# Mutating a helical minibinder against a fungal cyclin-dependent kinase regulatory subunit

Target sequence: MSDYYEDYDPSNAQQRAAHEASKRRDAEIHRDKIVYSARYNDDTWEYRHVTIPRELVRYVPRDRLMTEMEWRDLGVQQSLGWEHYLVHKPEPHVLLFRREKDYQIKYPNGKPEDNERYNEATRQYR

Starting binder: DDEDDEDEREVAKAAAKAFEKVVEQAEELLKKSGSASSSSRLVALLHRAYFKILEEARREARAR

Backbone model:
């Protein structure tokens, strides 16, 4: 079963490199089309929905959650602490994010581990 | 420029804007209730409401 909406083999280094290059190009072209919803909360979590344009859907894994590097490489621009936490398969272009409630109040400079993950995810753009 | 791509972006923007209003209303209801149990139920409804709003906006765009 393919891990993505297009057939490609991520264990094949040449196909993986081509996929990543195409993803970066398409993200740069289309990231201004990404739409971010209002945030909402329960007692534990803050939530947000991020809708990506059709041109980027091919880069979303079908049946697994994305790492921070992966969704930042799609062009999603949001602050520290967010995680892709749920796949809604009928609407794969709607990405579901959550973060610890009151994160920015509790951690005005971000948690150390979140900063490390952000730095790793953005290293190639610096 | 692909007109279908612009329609999809406008659908997503309309859904996000409508959802913002729904979140504001939900936050007012939570402030009045003060119940943690109400908070959890309302979040579940908000999660579903976003997809309902998006689907309705998509249907309206396709009817053109």
């Amino acid at each position: 079963m393919s891990d993505y909406y297009e057939d490609y083999d991520p264990s094949n280094a040449q196909q993986r490199a081509a996929h990543e290059a195409s993803k970066r190009r398409d993200a740069e072209i289309h990231r201004d089309k990404i739409v971010y919803s209002a945030r909402y909360n329960d007692d534990t979590w803050e939530y947000r929905h991020v809708t990506i344009p059709r041109e980027l859907v091919r880069y979303v894994p079908r049946d697994r959650l994305m790492t921070e590097m992966e969704w930042r490489d799609l062009g999603v621009q949001q602050s520290l602490g967010w995680e892709h936490y749920l796949v809604h398969k009928p609407e794969p272009h709607v990405l579901l994010f959550r973060r610890e409630k009151d994160y920015q109040i509790k951690y005005p400079n971000g948690k150390p581990e979140d900063n490390e993950r952000y730095n790793e995810a953005t290293r190639q753009y610096r | 420029d692909d007109e279908d791509d612009e329609d999809e972006r406008e659908v997503a923007k309309a859904a996000a804007k409508a959802f913002e209003k729904v979140v504001e209303q939900a936050e007012e209801l939570l402030k009045k209730s003060g119940s943690a149990s109400s908070s959890s139920r309302l979040v579940a409804l908000l999660h579903r409401a976003y997809f309902k709003i998006l689907e309705e906006a998509r249907r309206e765009a396709r009817a053109r």

The site on this regulatory subunit combined strand residues, including Tyr47, His49, Thr51 and Val94, with loops carrying Tyr40, Arg54 and Glu91. The 64-residue binder lay against it with two helices. All structures were modelled, and every verdict on binding came from a prediction rather than an experiment. Each candidate was compared with its parent, the best design up to that point.

## A36H + H47F + Y50L + F51Y

Binder Tyr50 packed against target Ser37, His49 and Val94 and hydrogen-bonded to Thr51, while Phe51 rested on target His88, Glu91, Val94 and Leu96. Binder Ala36 and His47 only grazed the surface. The candidate scored far below the parent and had no reliable pose. Altering both aromatic contacts may have been costly, but no single mutation could be blamed.

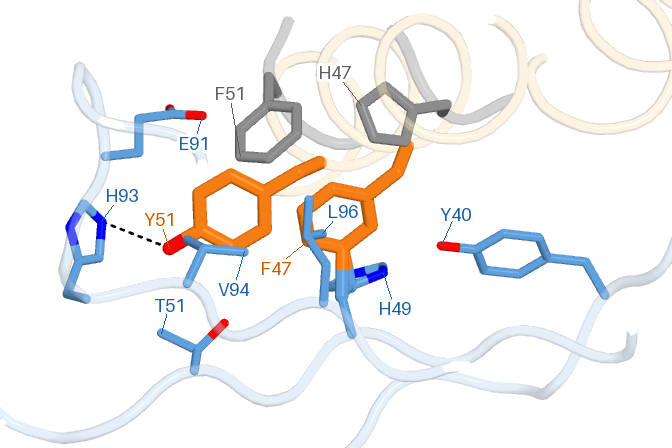
F51Y and H47F near target His49, Val94 and Leu96, with old side chains gray, new ones orange and target residues blue. Only one of the repeated predictions is pictured each time, with dashes for its possible hydrogen bonds; some don't hold up in repeat predictions, and the text doesn't count them.

## K13P + F51V

Binder Lys13 brushed target Val35, and Phe51 covered the patch around target Val94. Predicted affinity fell sharply, and the binder could not be placed with confidence. Proline may have disrupted the first helix, and valine offered much less packing surface than a ring.

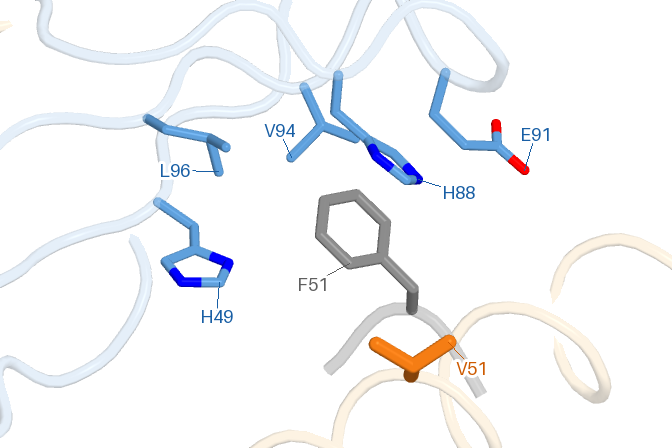
F51V overlaid on the parent's pose, near target His88, Val94 and Leu96.

## F51V + L54R

The same replacement of binder Phe51 came with a mutation at Leu54, which lightly touched target His93 and Val94. The pair was computed to be strongly unfavorable, with no dependable pose. Losing the ring was the shared suspect, although a charge beside Val94 could also have hurt.

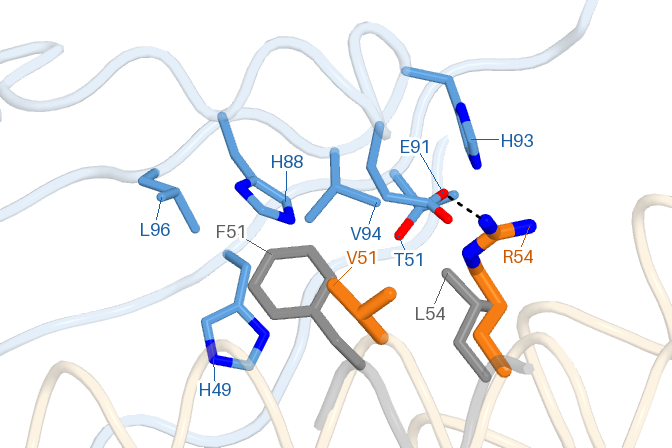
F51V and L54R near target Glu91, His93 and Val94.

## D4N + A36V

Binder Asp4 and Ala36 made glancing contact with target Arg54 and Asp43, respectively. Predicted affinity was essentially unchanged, and the parent was retained. Asn4 had no lasting contact and Val36 stayed marginal, suggesting that neither position contributed much here.

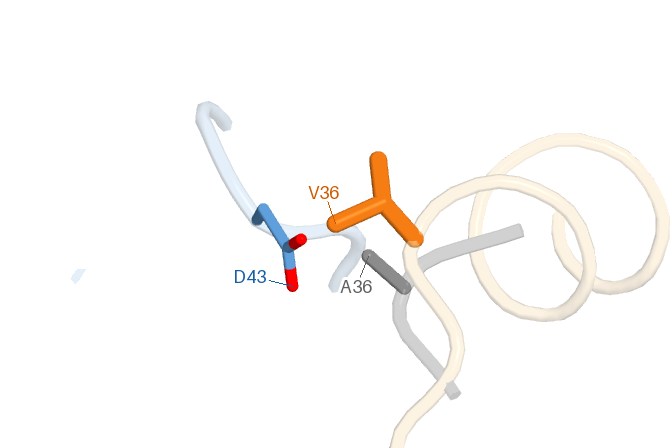
A36V beside target Asp43.

## E27Y + Y50F

Binder Glu27 scarcely reached target Arg39, while Tyr50 both packed on the strands and hydrogen-bonded to target Thr51. Predicted affinity rose greatly, and this candidate became the parent.

Tyr27 hydrogen-bonded to the backbone of target Asn41, and binder Ser39 gained contacts with target Asp42 and Asp43. Phe50 kept its packing on target His49 and Val94, so the hydroxyl appeared dispensable. Either a better grip on the loop or a less polar ring on the strands could have explained the gain.

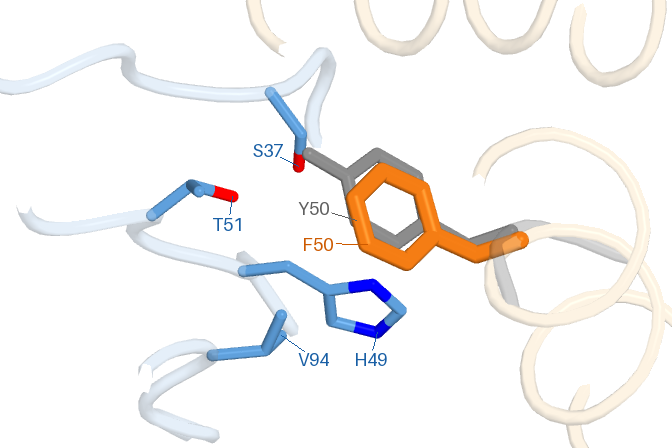
Y50F among target Ser37, His49, Thr51 and Val94.

## D5A + R9L + K31R + V43P

Binder Asp5 formed salt bridges with target Lys33 and Arg54 but lay near the like-charged Glu55. Binder Arg9 leaned on target Lys33, Lys31 had no stable contact, and Val43 packed against target Tyr40, Asn41, Asp42 and Tyr47. The candidate scored above the parent and replaced it.

Ala5 gave up the salt bridges, Leu9 still packed on Lys33, and Arg31 remained off the interface. Pro43 kept its predecessor's contacts except Asn41, while binder Ser39 lost its packing on Asp42. Removing like charges near Glu55 and Lys33 may have helped, though the effects were not separated.

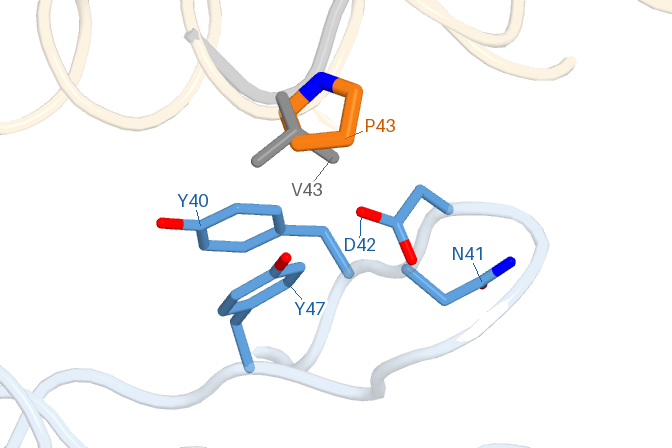
V43P against target Tyr40, Asn41, Asp42 and Tyr47.

## E8Y + R58I

Binder Glu8 formed a salt bridge with target Arg54. Binder Arg58 formed another with target Glu91 and hydrogen-bonded to His93. By the model, the candidate was less likely to bind and was dropped.

Tyr8 packed on target Thr51 and His93 and hydrogen-bonded to the latter, but Ile58 made no lasting contact, and binder Tyr27 lost a hydrogen bond to Asn41. The new packing apparently did not repay the loss of both charge pairs.

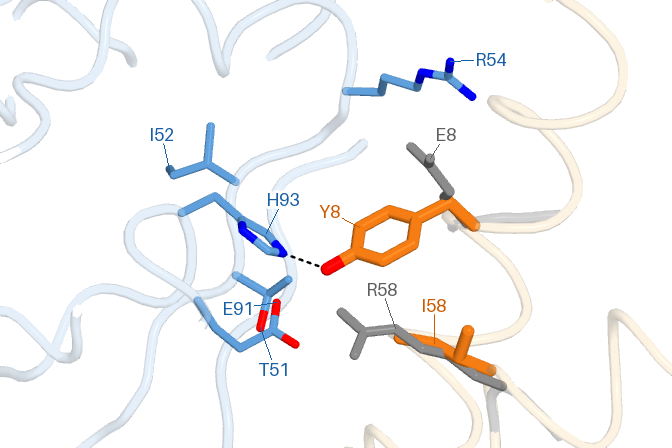
E8Y and R58I with target Thr51, Arg54, Glu91 and His93.

## L9Q + F50A

Binder Leu9 rested on target Lys33, and Phe50 on target His49 and Val94. Predicted affinity was far lower, with no trustworthy pose. Cutting a central ring down to a methyl group probably left a gap, although glutamine may have added to the loss.

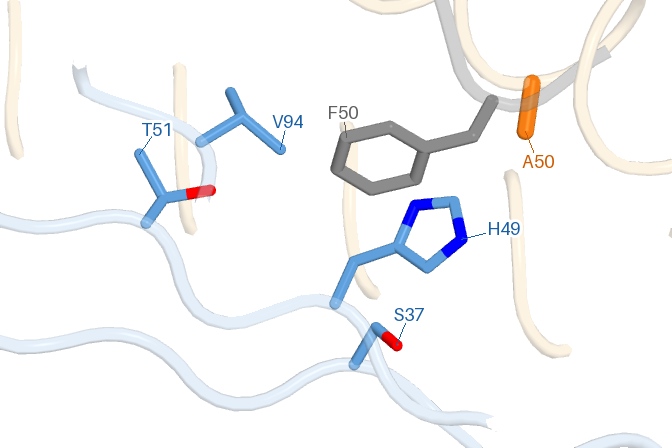
F50A overlaid on the parent's pose, near target His49 and Val94.

## H47K + R58V

Binder His47 sat loosely among target Tyr40, His49, Leu86, His88 and Leu96, while Arg58 paired with target Glu91. The candidate scored far below the parent and could not be positioned reliably. Lysine may have been ill suited to these aromatic and aliphatic neighbors, and valine could not form a salt bridge.

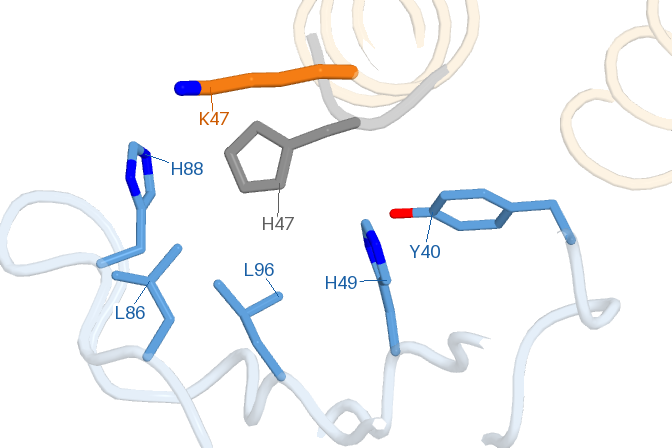
H47K overlaid on the parent's pose, near target Tyr40, His49 and Leu96.

## L9V + L46I

Binder Leu9 packed on target Lys33, and Leu46 on target Tyr40. Despite the similar chemistry, predicted affinity fell steeply.

Both replacements kept their partners, and binder Val23 gained contact with Tyr40. However, binder Glu8 lost its packing on Arg54, as did Phe51 on Leu96. These shifts hardly explained so large a drop; the poorer helix propensity of β-branched residues was one possibility.

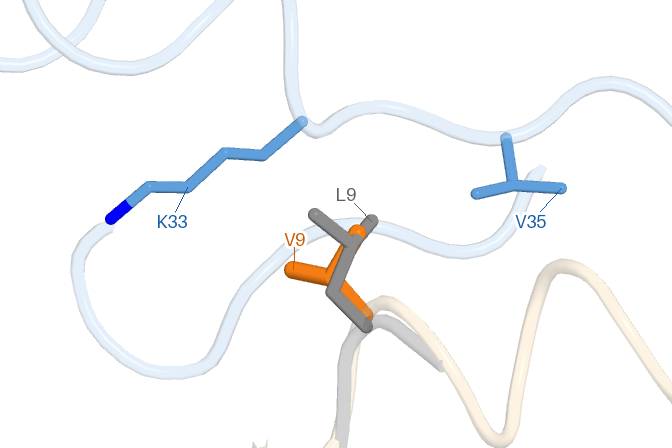
L9V beside target Lys33 and Val35.

## E8V + Y27F + L46M + R58K

Binder Glu8 and Arg58 held the salt bridges to target Arg54 and Glu91. Binder Tyr27 and Leu46 both packed on target Tyr40, with Tyr27 also hydrogen-bonding to Asn41. The combination was computed to be highly unfavorable.

Val8 lost Arg54, and Phe27 packed on the loop without hydrogen bonds. Met46 kept Tyr40, and Lys58 kept Glu91 but not His93. Nearby packing was reshuffled, with binder Pro43 leaving Tyr40 and Asp42. The lost polar interactions plausibly mattered, though none was tested alone.

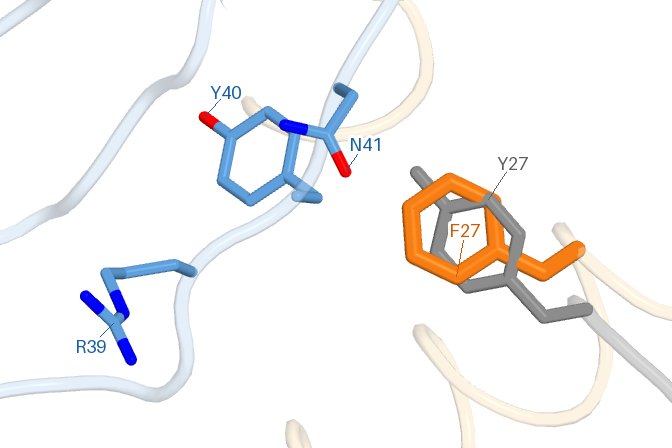
Y27F beside target Arg39, Tyr40 and Asn41.

## L46F + H47W

Binder Leu46 lay against target Tyr40, and His47 skimmed the adjoining surface around target His49 and Leu96. The model made this candidate much less likely to bind and found no convincing pose. Two enlarged neighboring side chains may have crowded the helix away from the target.

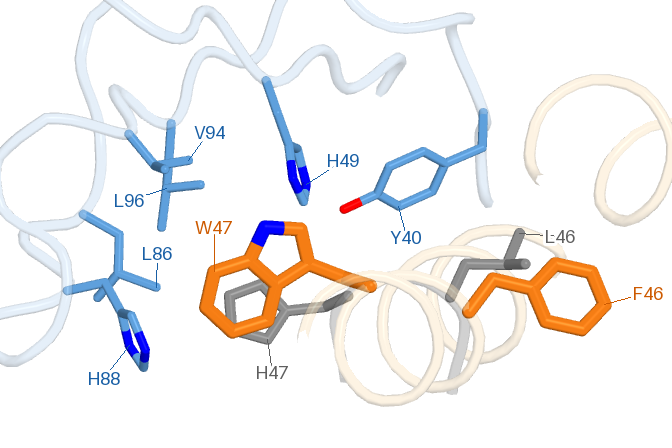
H47W and L46F overlaid on the parent's pose, near target Tyr40, His49 and Leu96.

## F19L + L46I

Binder Phe19 spanned target Ser37, Ala38 and Tyr40, with Leu46 also on Tyr40. Predicted affinity was much lower than the parent's.

Leu19 only brushed target Ser37 and His49. Ile46 kept Tyr40 and binder Val23 gained it, but Tyr27 and Pro43 lost it, and Glu20 left target Ala38. The smaller residue at 19 may have loosened this cluster, although L46I had also appeared in an earlier large decline.

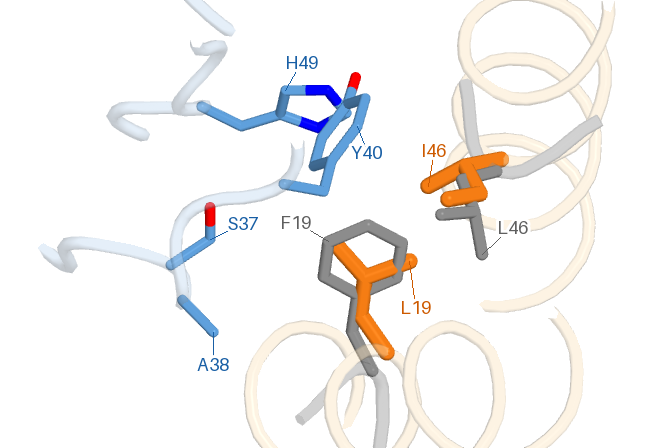
F19L and L46I around target Ser37, Ala38 and Tyr40.

## F50W + L54P

Binder Phe50 packed on target His49 and Val94, while Leu54 grazed target Glu91, His93 and Val94. The candidate scored far below the parent, and its placement was uncertain. Tryptophan may have been too bulky, or proline may have broken the second helix.

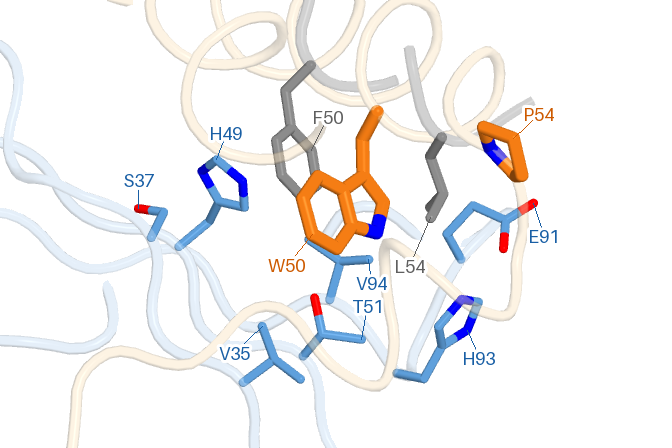
F50W and L54P near target His49, His93 and Val94.

## F19L + L54F

Binder Phe19 covered the loop around target Ala38, and Leu54 lay at the edge of target Val94. Predicted affinity dropped heavily, with no reliable pose. This second decline with F19L suggested a need for the ring, but crowding by Phe54 could not be excluded.

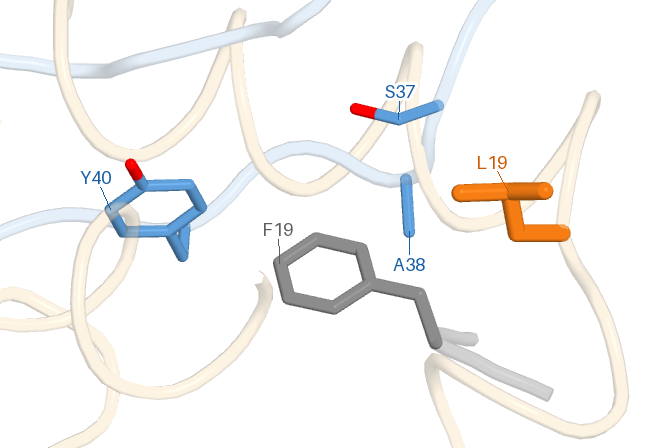
F19L overlaid on the parent's pose, near target Ser37, Ala38 and Tyr40.

## D1S + H47I

Binder Asp1 barely reached target Arg54, and His47 lay loosely near target Tyr40, His49 and Leu96. The pair was computed to be favorable and was carried forward as the new parent.

Ser1 made no persistent contact, and Ile47 lightly touched target Tyr40, His49 and Tyr85. Binder Phe19 gained packing on His49, while Arg58 lost its hydrogen bond to His93. A compact nonpolar residue at 47 may have let the neighbors settle better, though D1S could have contributed.

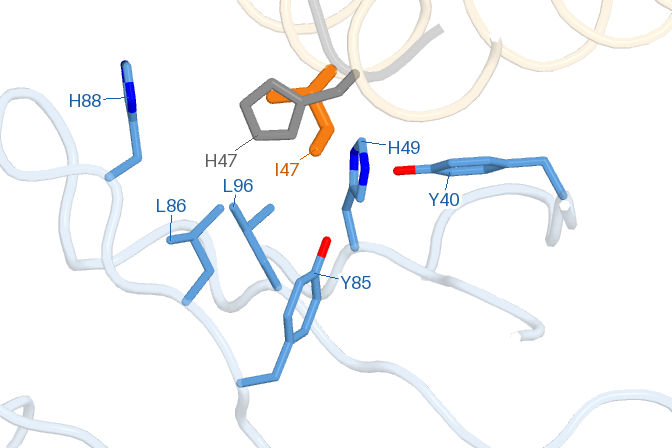
H47I among target Tyr40, His49, Tyr85 and Leu96.

## D4Y + A5L + L46A + F50P

In this parent, binder Asp4 formed a salt bridge with target Arg54, and Ala5 grazed Arg54 and Glu55. Binder Leu46 packed on target Tyr40, and Phe50 on His49 and Val94. Predicted affinity fell drastically, leaving no credible pose. Losing a charge pair and both packing side chains, with a proline placed mid-helix, offered several possible causes.

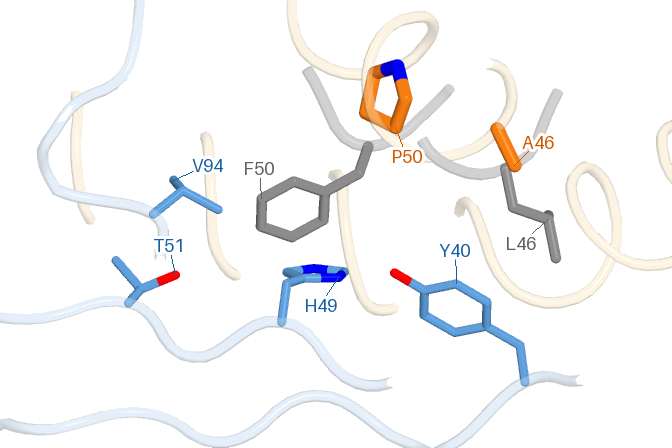
F50P and L46A near target Tyr40, His49 and Val94.

## D4E + E56K

Binder Asp4 paired with target Arg54, whereas Glu56 had no steady partner on the target. The candidate scored about level with the parent, which was kept. Glu4 preserved the salt bridge and Lys56 stayed clear of the target, consistent with the neutral outcome.

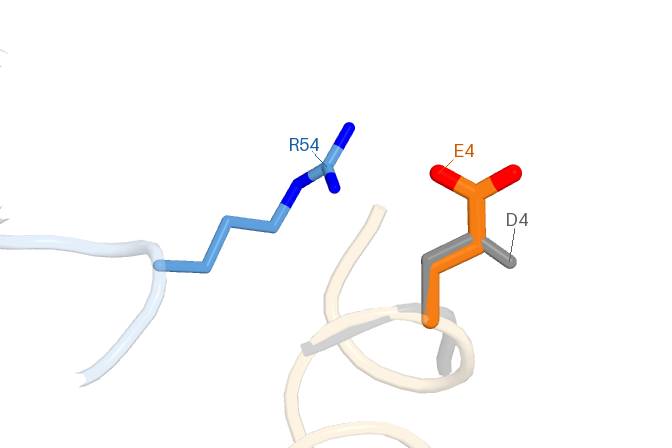
D4E with target Arg54.

## K13W + F51S

Binder Lys13 had only glanced off target Val35, while Phe51 packed on target His88, Glu91 and Val94. By the model, binding became far less likely, and no pose was dependable. Small, polar serine probably could not replace the ring, though the bulk of Trp13 was a competing explanation.

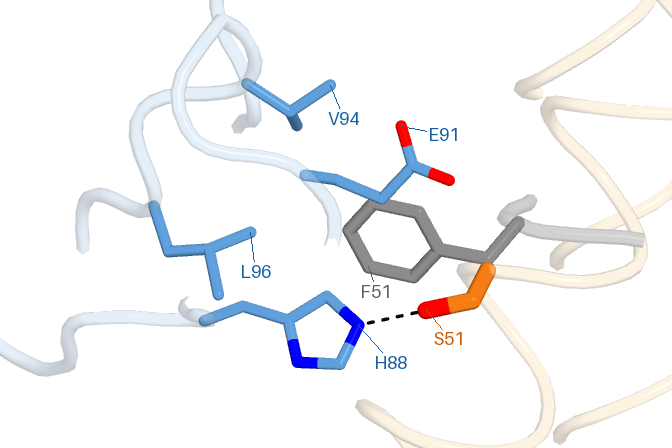
F51S near target His88, Glu91, Val94 and Leu96.

## The resulting design

The best design was the D1S + H47I candidate, which also inherited E27Y + Y50F and D5A + R9L + K31R + V43P. Its modelled interface was confident, and its predicted affinity was far higher than that of the starting binder.

Final binder: SDEDAEDELEVAKAAAKAFEKVVEQAYELLRKSGSASSSSRLPALLIRAFFKILEEARREARAR

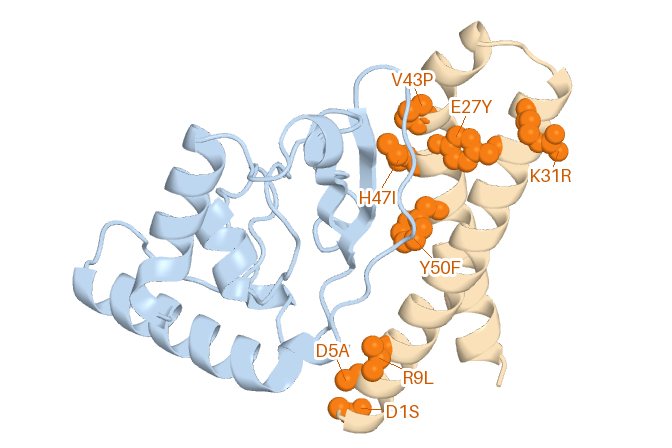
The final complex, with the target pale blue, the binder pale orange and side chains that differ from the start as orange spheres.

## What the predictions favored

The predictions favored an aromatic core: binder Phe19 on target Ser37, Tyr40 and His49, Phe50 on His49 and Val94, and Phe51 on His88, Glu91 and Val94. Target Tyr40 was best surrounded by binder Val23, Leu46 and Tyr27, the last also hydrogen-bonding to Asn41. Binder Pro43 fitted against target Asp42 and Tyr47, Leu9 against Lys33, and little Ala12 against Val35 and Thr51. Position 47 did best with nonpolar isoleucine.

At the edges, the model preferred complementary charges, with acidic binder residues at 4 and 8 facing target Arg54, and Arg58 facing target Glu91.

The disfavored candidates shrank the core rings, removed the salt bridges at 8 or 58, replaced Leu46, put large rings or lysine at 47, or placed proline at 13, 50 or 54. Because every candidate carried several mutations, these preferences remained inferences from combinations.